# A minibinder on the surface of a GIY-YIG protein

The surface covered by this binder ran along a helix of the target and spread onto nearby loops, a strand and part of another helix. The target was a GIY-YIG domain-containing protein from Pseudomonadota, possibly represented here by a single domain.

Target sequence: MSSWYVYIVRCADHSLYTGIAKSVDLRVAQHNDGGRTAARYTRSRGPVRLVYQERFDSRSAAARREASIKRLNKASKERLVMGAGAGGCRE

The binder, 91 residues long, met this surface with its second and third helices.

Starting sequence: NEEERDLAIIEGMMKTFKKRYAEFKAAVAGPATKERLAKSIQVVEDEKNDLYQLVEQLNKSTDPAERKDLLKQLREDIPSLIDLMAFVARQ

Structure prediction before any mutation:
């Protein structure tokens, strides 16, 4: 089964970054590497920690959810993260 | 026109991707490296397969709105996978 995830990380400056990945652990490790392969947004705002993830059966479904989350204002995004609790897993 | 420009951009990105993928495969070719990084290599391969599925969807699509969305996804995904390959290769 091919799974895609939407994830949100909390950056060191307390901001939230949303992305998609097939392996959230690998992507978070990449964000925290601090080298040229870290995302431009998180490169200067590390370290990051995972605060939300949500599984999808396809890249397209994950991308649509990612776009929806990016349109939320900060308060709504914070509520999403807080509602997910510690670990932030929805399955 | 704008789509022709996007297609030219994607074509250039795919040339870069193919070069970086060949470099990636060479970098992780050793038996010890393949064993140690097996999960991460599989993630790269799975993302590569999904990338080519997007290309196939673009090639088949006649809907201008769908084509524009697929081009946007490709413009985001190709650099992201190139960066992931570089990250994995130096682990």
């Amino acid at each position: 089964m091919s799974s895609w995830y939407v994830y949100i990380v909390r950056c060191a400056d307390h901001s939230l970054y949303t992305g998609i990945a097939k392996s959230v652990d690998l992507r978070v490790a990449q964000h925290n590497d601090g080298g040229r392969t870290a995302a431009r947004y998180t490169r200067s705002r590390g370290p990051v920690r995972l605060v939300y993830q949500e599984r999808f059966d396809s890249r397209s479904a994950a991308a649509r959810r990612e776009a929806s989350i990016k349109r939320l204002n900060k308060a709504s995004k914070e509520r999403l993260v807080m509602g997910a609790g510690a670990g932030g897993c929805r399955e | 026109n704008e789509e022709e420009r996007d297609l030219a951009i994607i074509e250039g990105m795919m040339k870069t991707f193919k070069k970086r993928y060949a470099e990636f495969k060479a970098a992780v070719a050793g038996p010890a490296t393949k064993e140690r990084l097996a999960k991460s290599i599989q993630v790269v391969e799975d993302e590569k397969n999904d990338l080519y599925q997007l290309v196939e969807q673009l090639n088949k699509s006649t809907d201008p709105a769908e084509r524009k969305d697929l081009l946007k996804q490709l413009r985001e995904d190709i650099p992201s996978l190139i960066d992931l390959m570089a990250f994995v290769a130096r682990q």

Each design made one mutation in the incumbent, the best binder so far. All structures and changes in binding were computed predictions, and none was measured.

## Along the target helix and its neighboring strand

Leu84→Tyr changed a residue on the binder's third helix that rested against the target's Leu26. The design came out far behind in the prediction. It had no reliable placement on the target, perhaps because tyrosine was too bulky for the site.

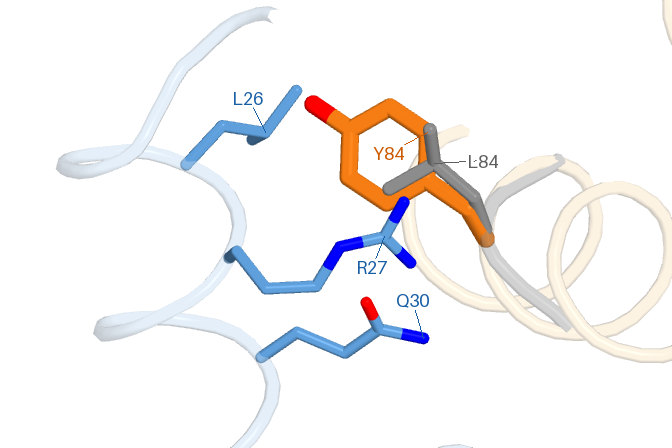
Leu84→Tyr laid onto the earlier pose, with the old side chain gray, the new one orange, and target Leu26, Arg27 and Gln30 blue. Here and below, any dashes link polar atoms that lie close in one sampled model; a bond that most other predictions lack is treated as absent in the text.

On the binder's second helix, Glu47→Val replaced a side chain that lay against target Trp4 and Lys22 and formed a salt bridge with Arg27. The prediction put it far behind, with no trustworthy docking. Short, branched valine may have covered this patch poorly.

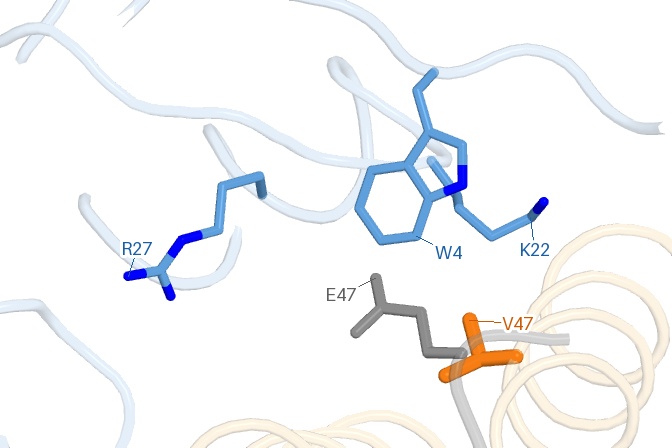
Glu47→Val beside target Trp4, Lys22 and Arg27.

Phe87→Trp enlarged a ring that touched target Leu26, Ala29, Gln30 and Asp33. This design came out behind. Tryptophan added a hydrogen bond to Asp33, but both it and binder Val88 lost touch with Leu26, suggesting that the larger ring sat less comfortably.

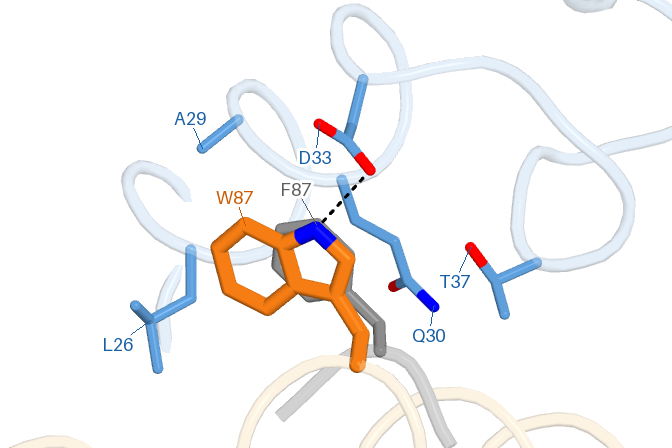
Phe87→Trp with target Leu26, Ala29, Gln30 and Asp33.

Asp83→Ser removed a charge lying against target Thr37. The design came out about level and was not kept. Serine made hydrogen bonds to target Gln30 and the Thr37 backbone, while binder Arg90 lost its bond to Thr37, so gains and losses may have cancelled.

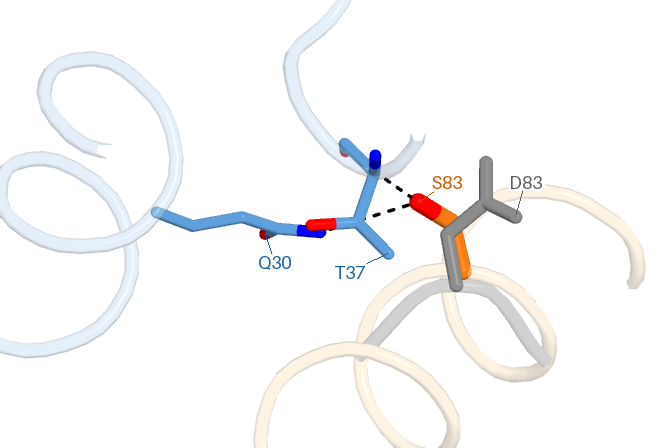
Asp83→Ser near target Gln30 and Thr37.

Leu84→Trp put a double ring where leucine met target Leu26. It fell far behind in the prediction, and the binder could not be placed with confidence. As with tyrosine, crowding was a plausible cause.

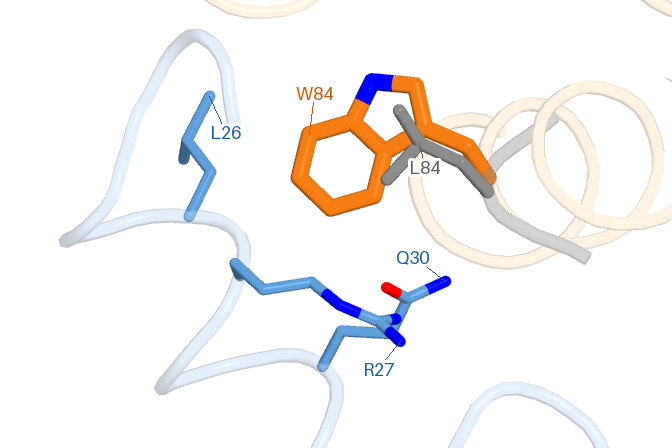
Leu84→Trp with target Leu26, Arg27 and Gln30.

Asp50→Ser altered a residue that touched and hydrogen-bonded to target Trp4 and formed a salt bridge with Lys22. The design came out ahead and became the incumbent. Serine stayed against Trp4 without those polar bonds, and binder Leu84 gained contact with target Arg27. Removing a negative charge one helical turn from binder Glu47 may have eased repulsion.

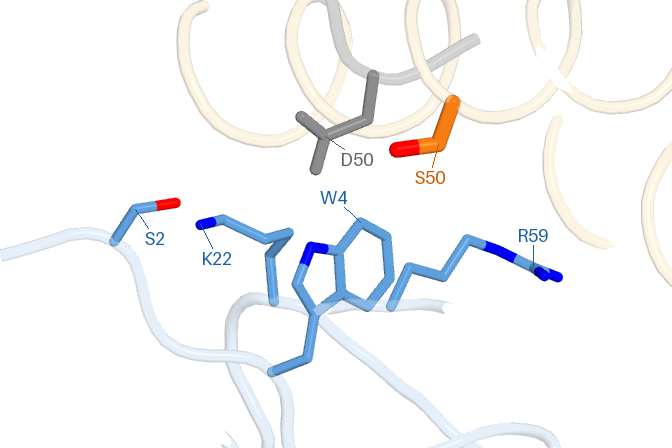
Asp50→Ser among target Ser2, Trp4, Lys22 and Arg59.

Glu47→Gly removed the side chain that reached target Trp4, Lys22 and Arg27, including a hydrogen bond to the Lys22 backbone. It finished behind the new incumbent. Glycine only grazed Lys22, and the binder shifted, making new contacts with target Arg59. The missing side chain had probably helped hold the second helix in position.

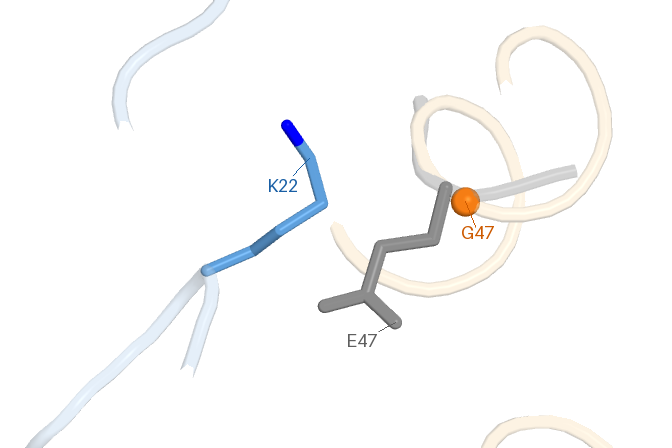
Glu47→Gly near target Lys22, with the old binder laid onto the new pose.

## Around target Leu26 and Arg59

Leu84→Asp introduced a charge where the incumbent's leucine contacted target Leu26, Arg27 and Gln30. The prediction placed it far behind and gave no dependable complex. Since aspartate is small, this site seemed to need nonpolar character as well as a suitable size.

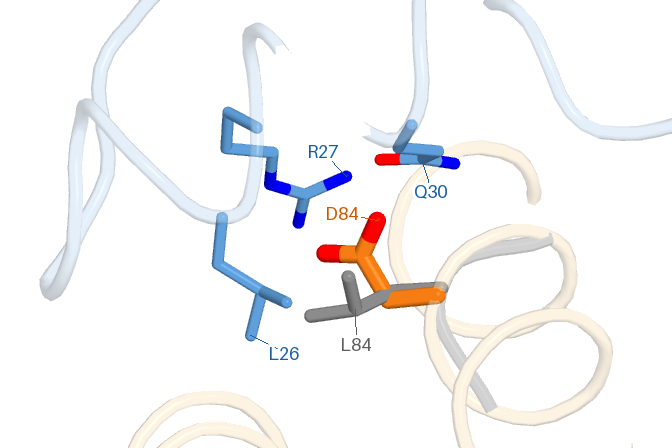
Leu84→Asp laid onto the earlier pose, beside target Leu26, Arg27 and Gln30.

Val43→Glu replaced a compact side chain nestled against target Ser23 and Leu26. This design also came out far behind, its docking uncertain. A carboxylate is costly to strip of water, and Leu26 would probably have offered little in return.

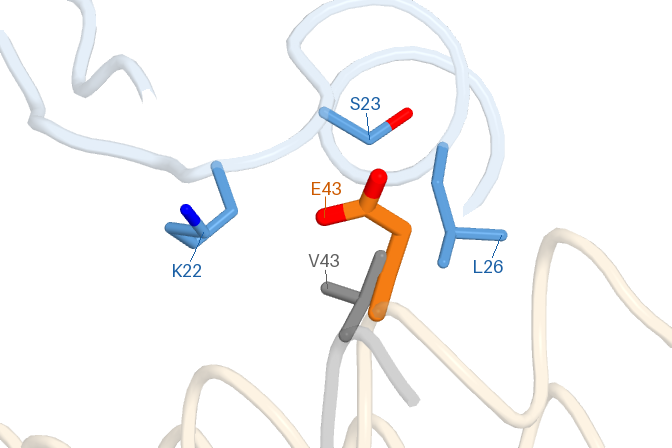
Val43→Glu with target Lys22, Ser23 and Leu26.

Asp77→Ala changed the binder's salt-bridge partner for target Arg59. It came out ahead in the prediction and was carried forward with Ser50. Alanine just brushed Arg59, while binder Asp83 gained a backbone hydrogen bond to target Gln30. An exposed salt bridge can be worth little, and alanine's preference for helices may have mattered more.

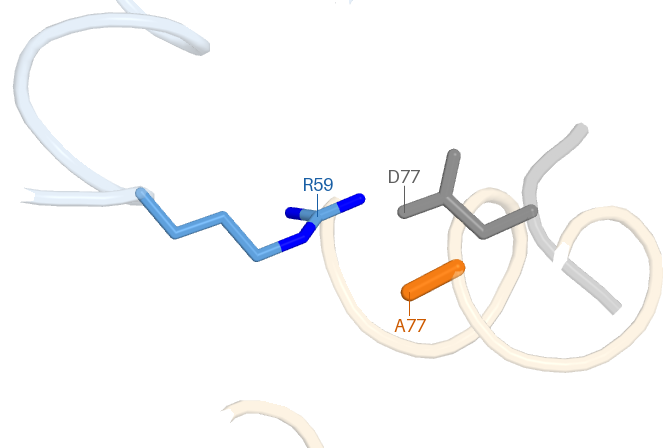
Asp77→Ala beside target Arg59.

## The patches at target Trp4 and Gln30

Glu47→Tyr exchanged the acid contacting target Trp4, Lys22 and Arg27 for an aromatic ring. The design came out ahead and took over as incumbent. Tyrosine lay against Trp4 and Lys22, without glutamate's salt bridge or hydrogen bond. Elsewhere, binder Val43 reached target Lys22, binder Gln73 met target Ser60, and binder Glu76 paired with target Arg59. A broad ring plausibly suited the tryptophan and the hydrocarbon stem of the lysine.

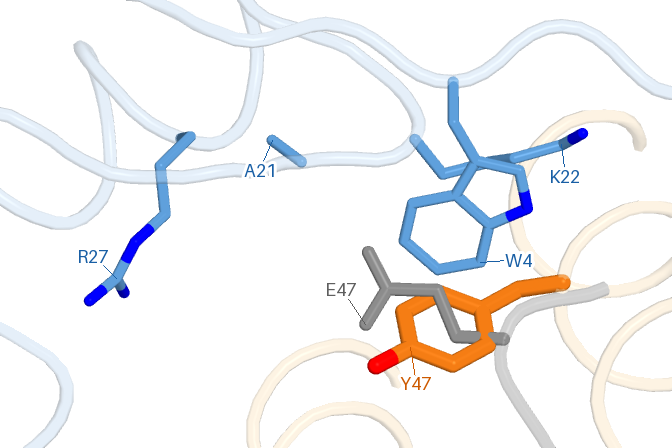
Glu47→Tyr among target Trp4, Ala21, Lys22 and Arg27.

Tyr47→Val shrank the side chain now covering target Trp4 and Lys22. The prediction left it behind. Valine still touched both, but binder Ser40 parted from target Leu26, and binder Glu76 and Ala77 from target Arg59. Reaching the same neighbors with less surface was apparently not enough.

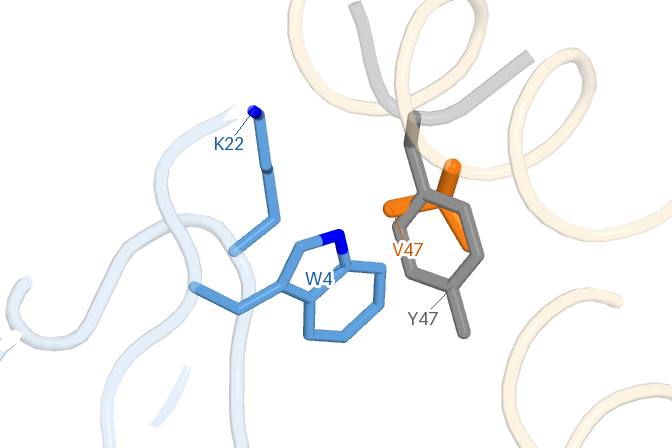
Tyr47→Val with target Trp4 and Lys22.

Phe87→Gly removed the ring lying across target Ala29, Gln30 and Asp33. It came out far behind, with no convincing bound arrangement. Lost contact area and glycine's tendency to loosen helices could both have contributed.

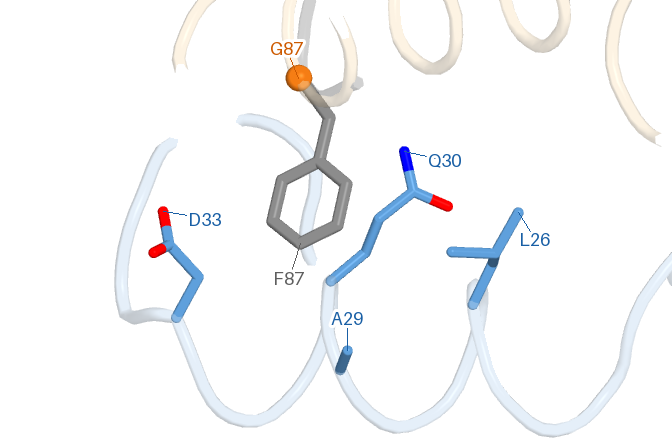
Phe87→Gly laid onto the earlier pose, near target Leu26, Ala29, Gln30 and Asp33.

Ser50→Asp restored the starting residue where serine now touched and hydrogen-bonded to target Trp4. This design came out ahead in the prediction and became the incumbent. Aspartate hydrogen-bonded to target Ser2 and Trp4 and recovered the salt bridge with Lys22. The preference had thus reversed, possibly because binder position 47 no longer carried a competing negative charge, although position 77 had also changed in between.

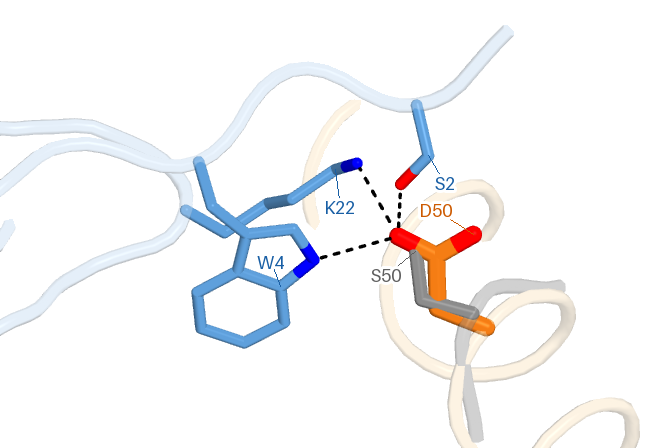
Ser50→Asp beside target Ser2, Trp4 and Lys22.

## The target's Lys22 loop and adjoining helix

Asp46→Ala trimmed a residue that made only glancing contact with target Lys22. The design landed far behind in the prediction. Alanine skimmed Lys22 just as lightly, so the contacts did not explain the result.

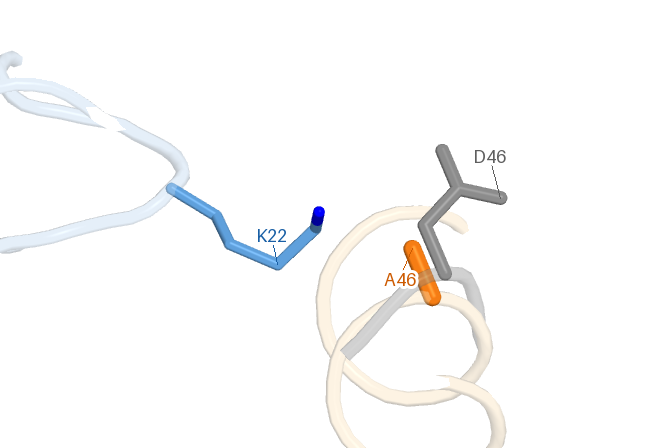
Asp46→Ala near target Lys22.

Asp46→Tyr placed a ring at that same light contact with target Lys22. It too came out far behind. The binder adopted a different pose, with tyrosine touching and hydrogen-bonding to target His14. Both mutations removed a negative charge, so longer-range attraction to Lys22 may have mattered.

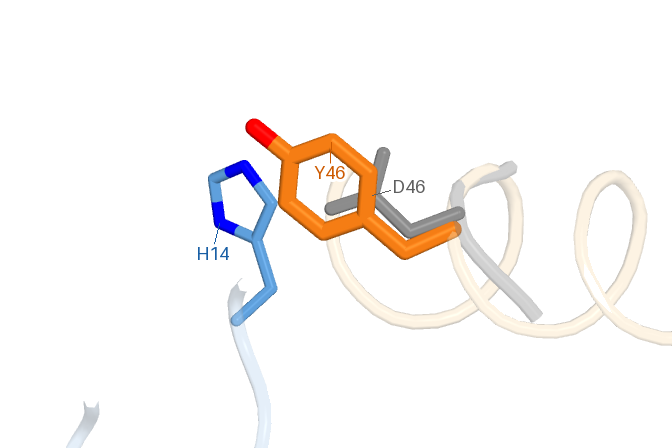
Asp46→Tyr beside target His14, with the old binder laid onto the new pose.

Phe87→Leu swapped the ring over target Ala29, Gln30 and Asp33 for a smaller nonpolar group. The prediction put the design far behind. Leucine touched target Leu26 and Gln30 but missed Ala29 and Asp33, suggesting that phenylalanine's flat shape and reach counted alongside its hydrophobicity.

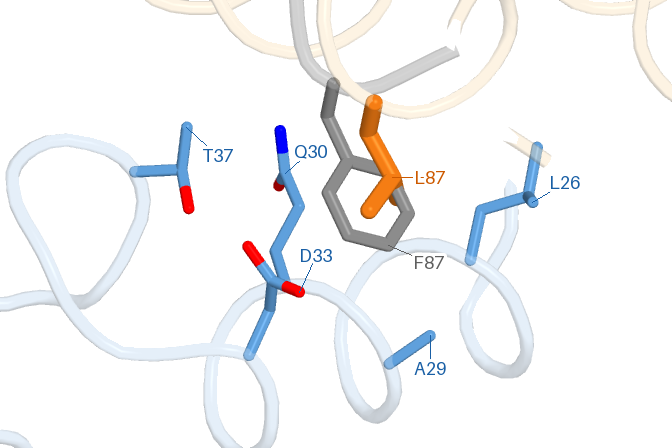
Phe87→Leu with target Leu26, Ala29, Gln30 and Asp33.

Leu84→Tyr was made again, now in the binder carrying Tyr47 and Ala77, where leucine still leaned on target Leu26. It came out far behind and lacked a reliable placement. The changes elsewhere had apparently made no room for a ring here.

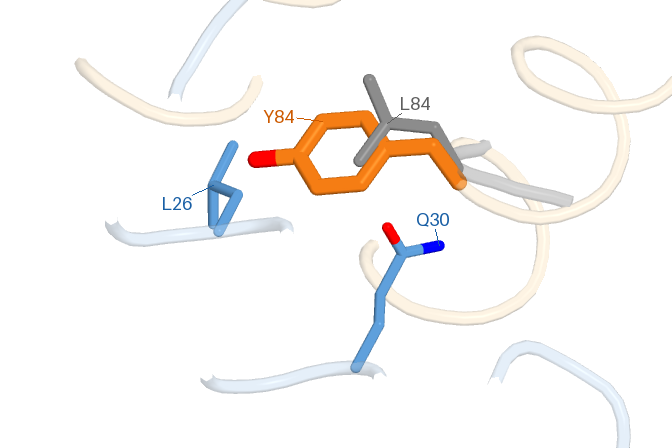
Leu84→Tyr laid onto the earlier pose, near target Leu26 and Gln30.

## The interface as a whole

The best design overall carried Glu47→Tyr and Asp77→Ala, with position 50 back at aspartate. It came out far ahead of the starting binder in the prediction, and its interface was modelled with confidence.

Final sequence: NEEERDLAIIEGMMKTFKKRYAEFKAAVAGPATKERLAKSIQVVEDYKNDLYQLVEQLNKSTDPAERKDLLKQLREAIPSLIDLMAFVARQ

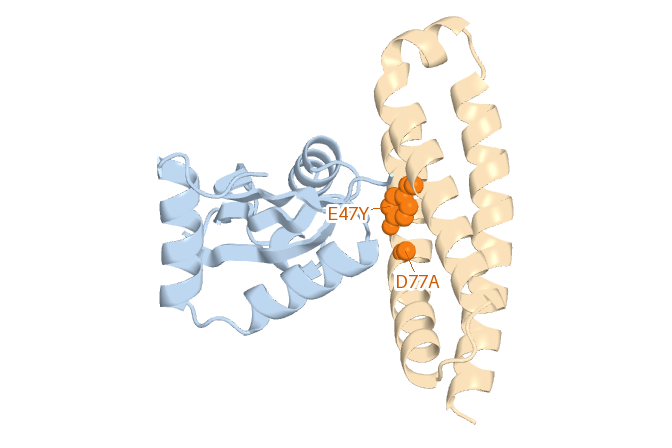
The final complex, with the target pale blue, the binder pale orange, and the side chains from Glu47→Tyr and Asp77→Ala as orange spheres.

Along the target helix, the predictions favored closely fitted nonpolar side chains: binder Val43 and Leu84 against target Leu26, and binder Phe87 across target Ala29, Gln30 and Asp33. They disfavored acids at 43 or 84, large rings at 84, and every larger or smaller replacement tried at 87.

Beside target Trp4 and Lys22, they favored a broad ring at binder position 47, where valine and glycine fared poorly. Aspartate was preferred at 46 despite its faint contact, and at 50 once Tyr47 and Ala77 were present. Near target Arg59, a small neutral residue at binder position 77 was favored, with binder Gln73 and Glu76 supplying the polar contacts. Overall, the predictions favored preserving the nonpolar fit and judging each charge together with its neighbors.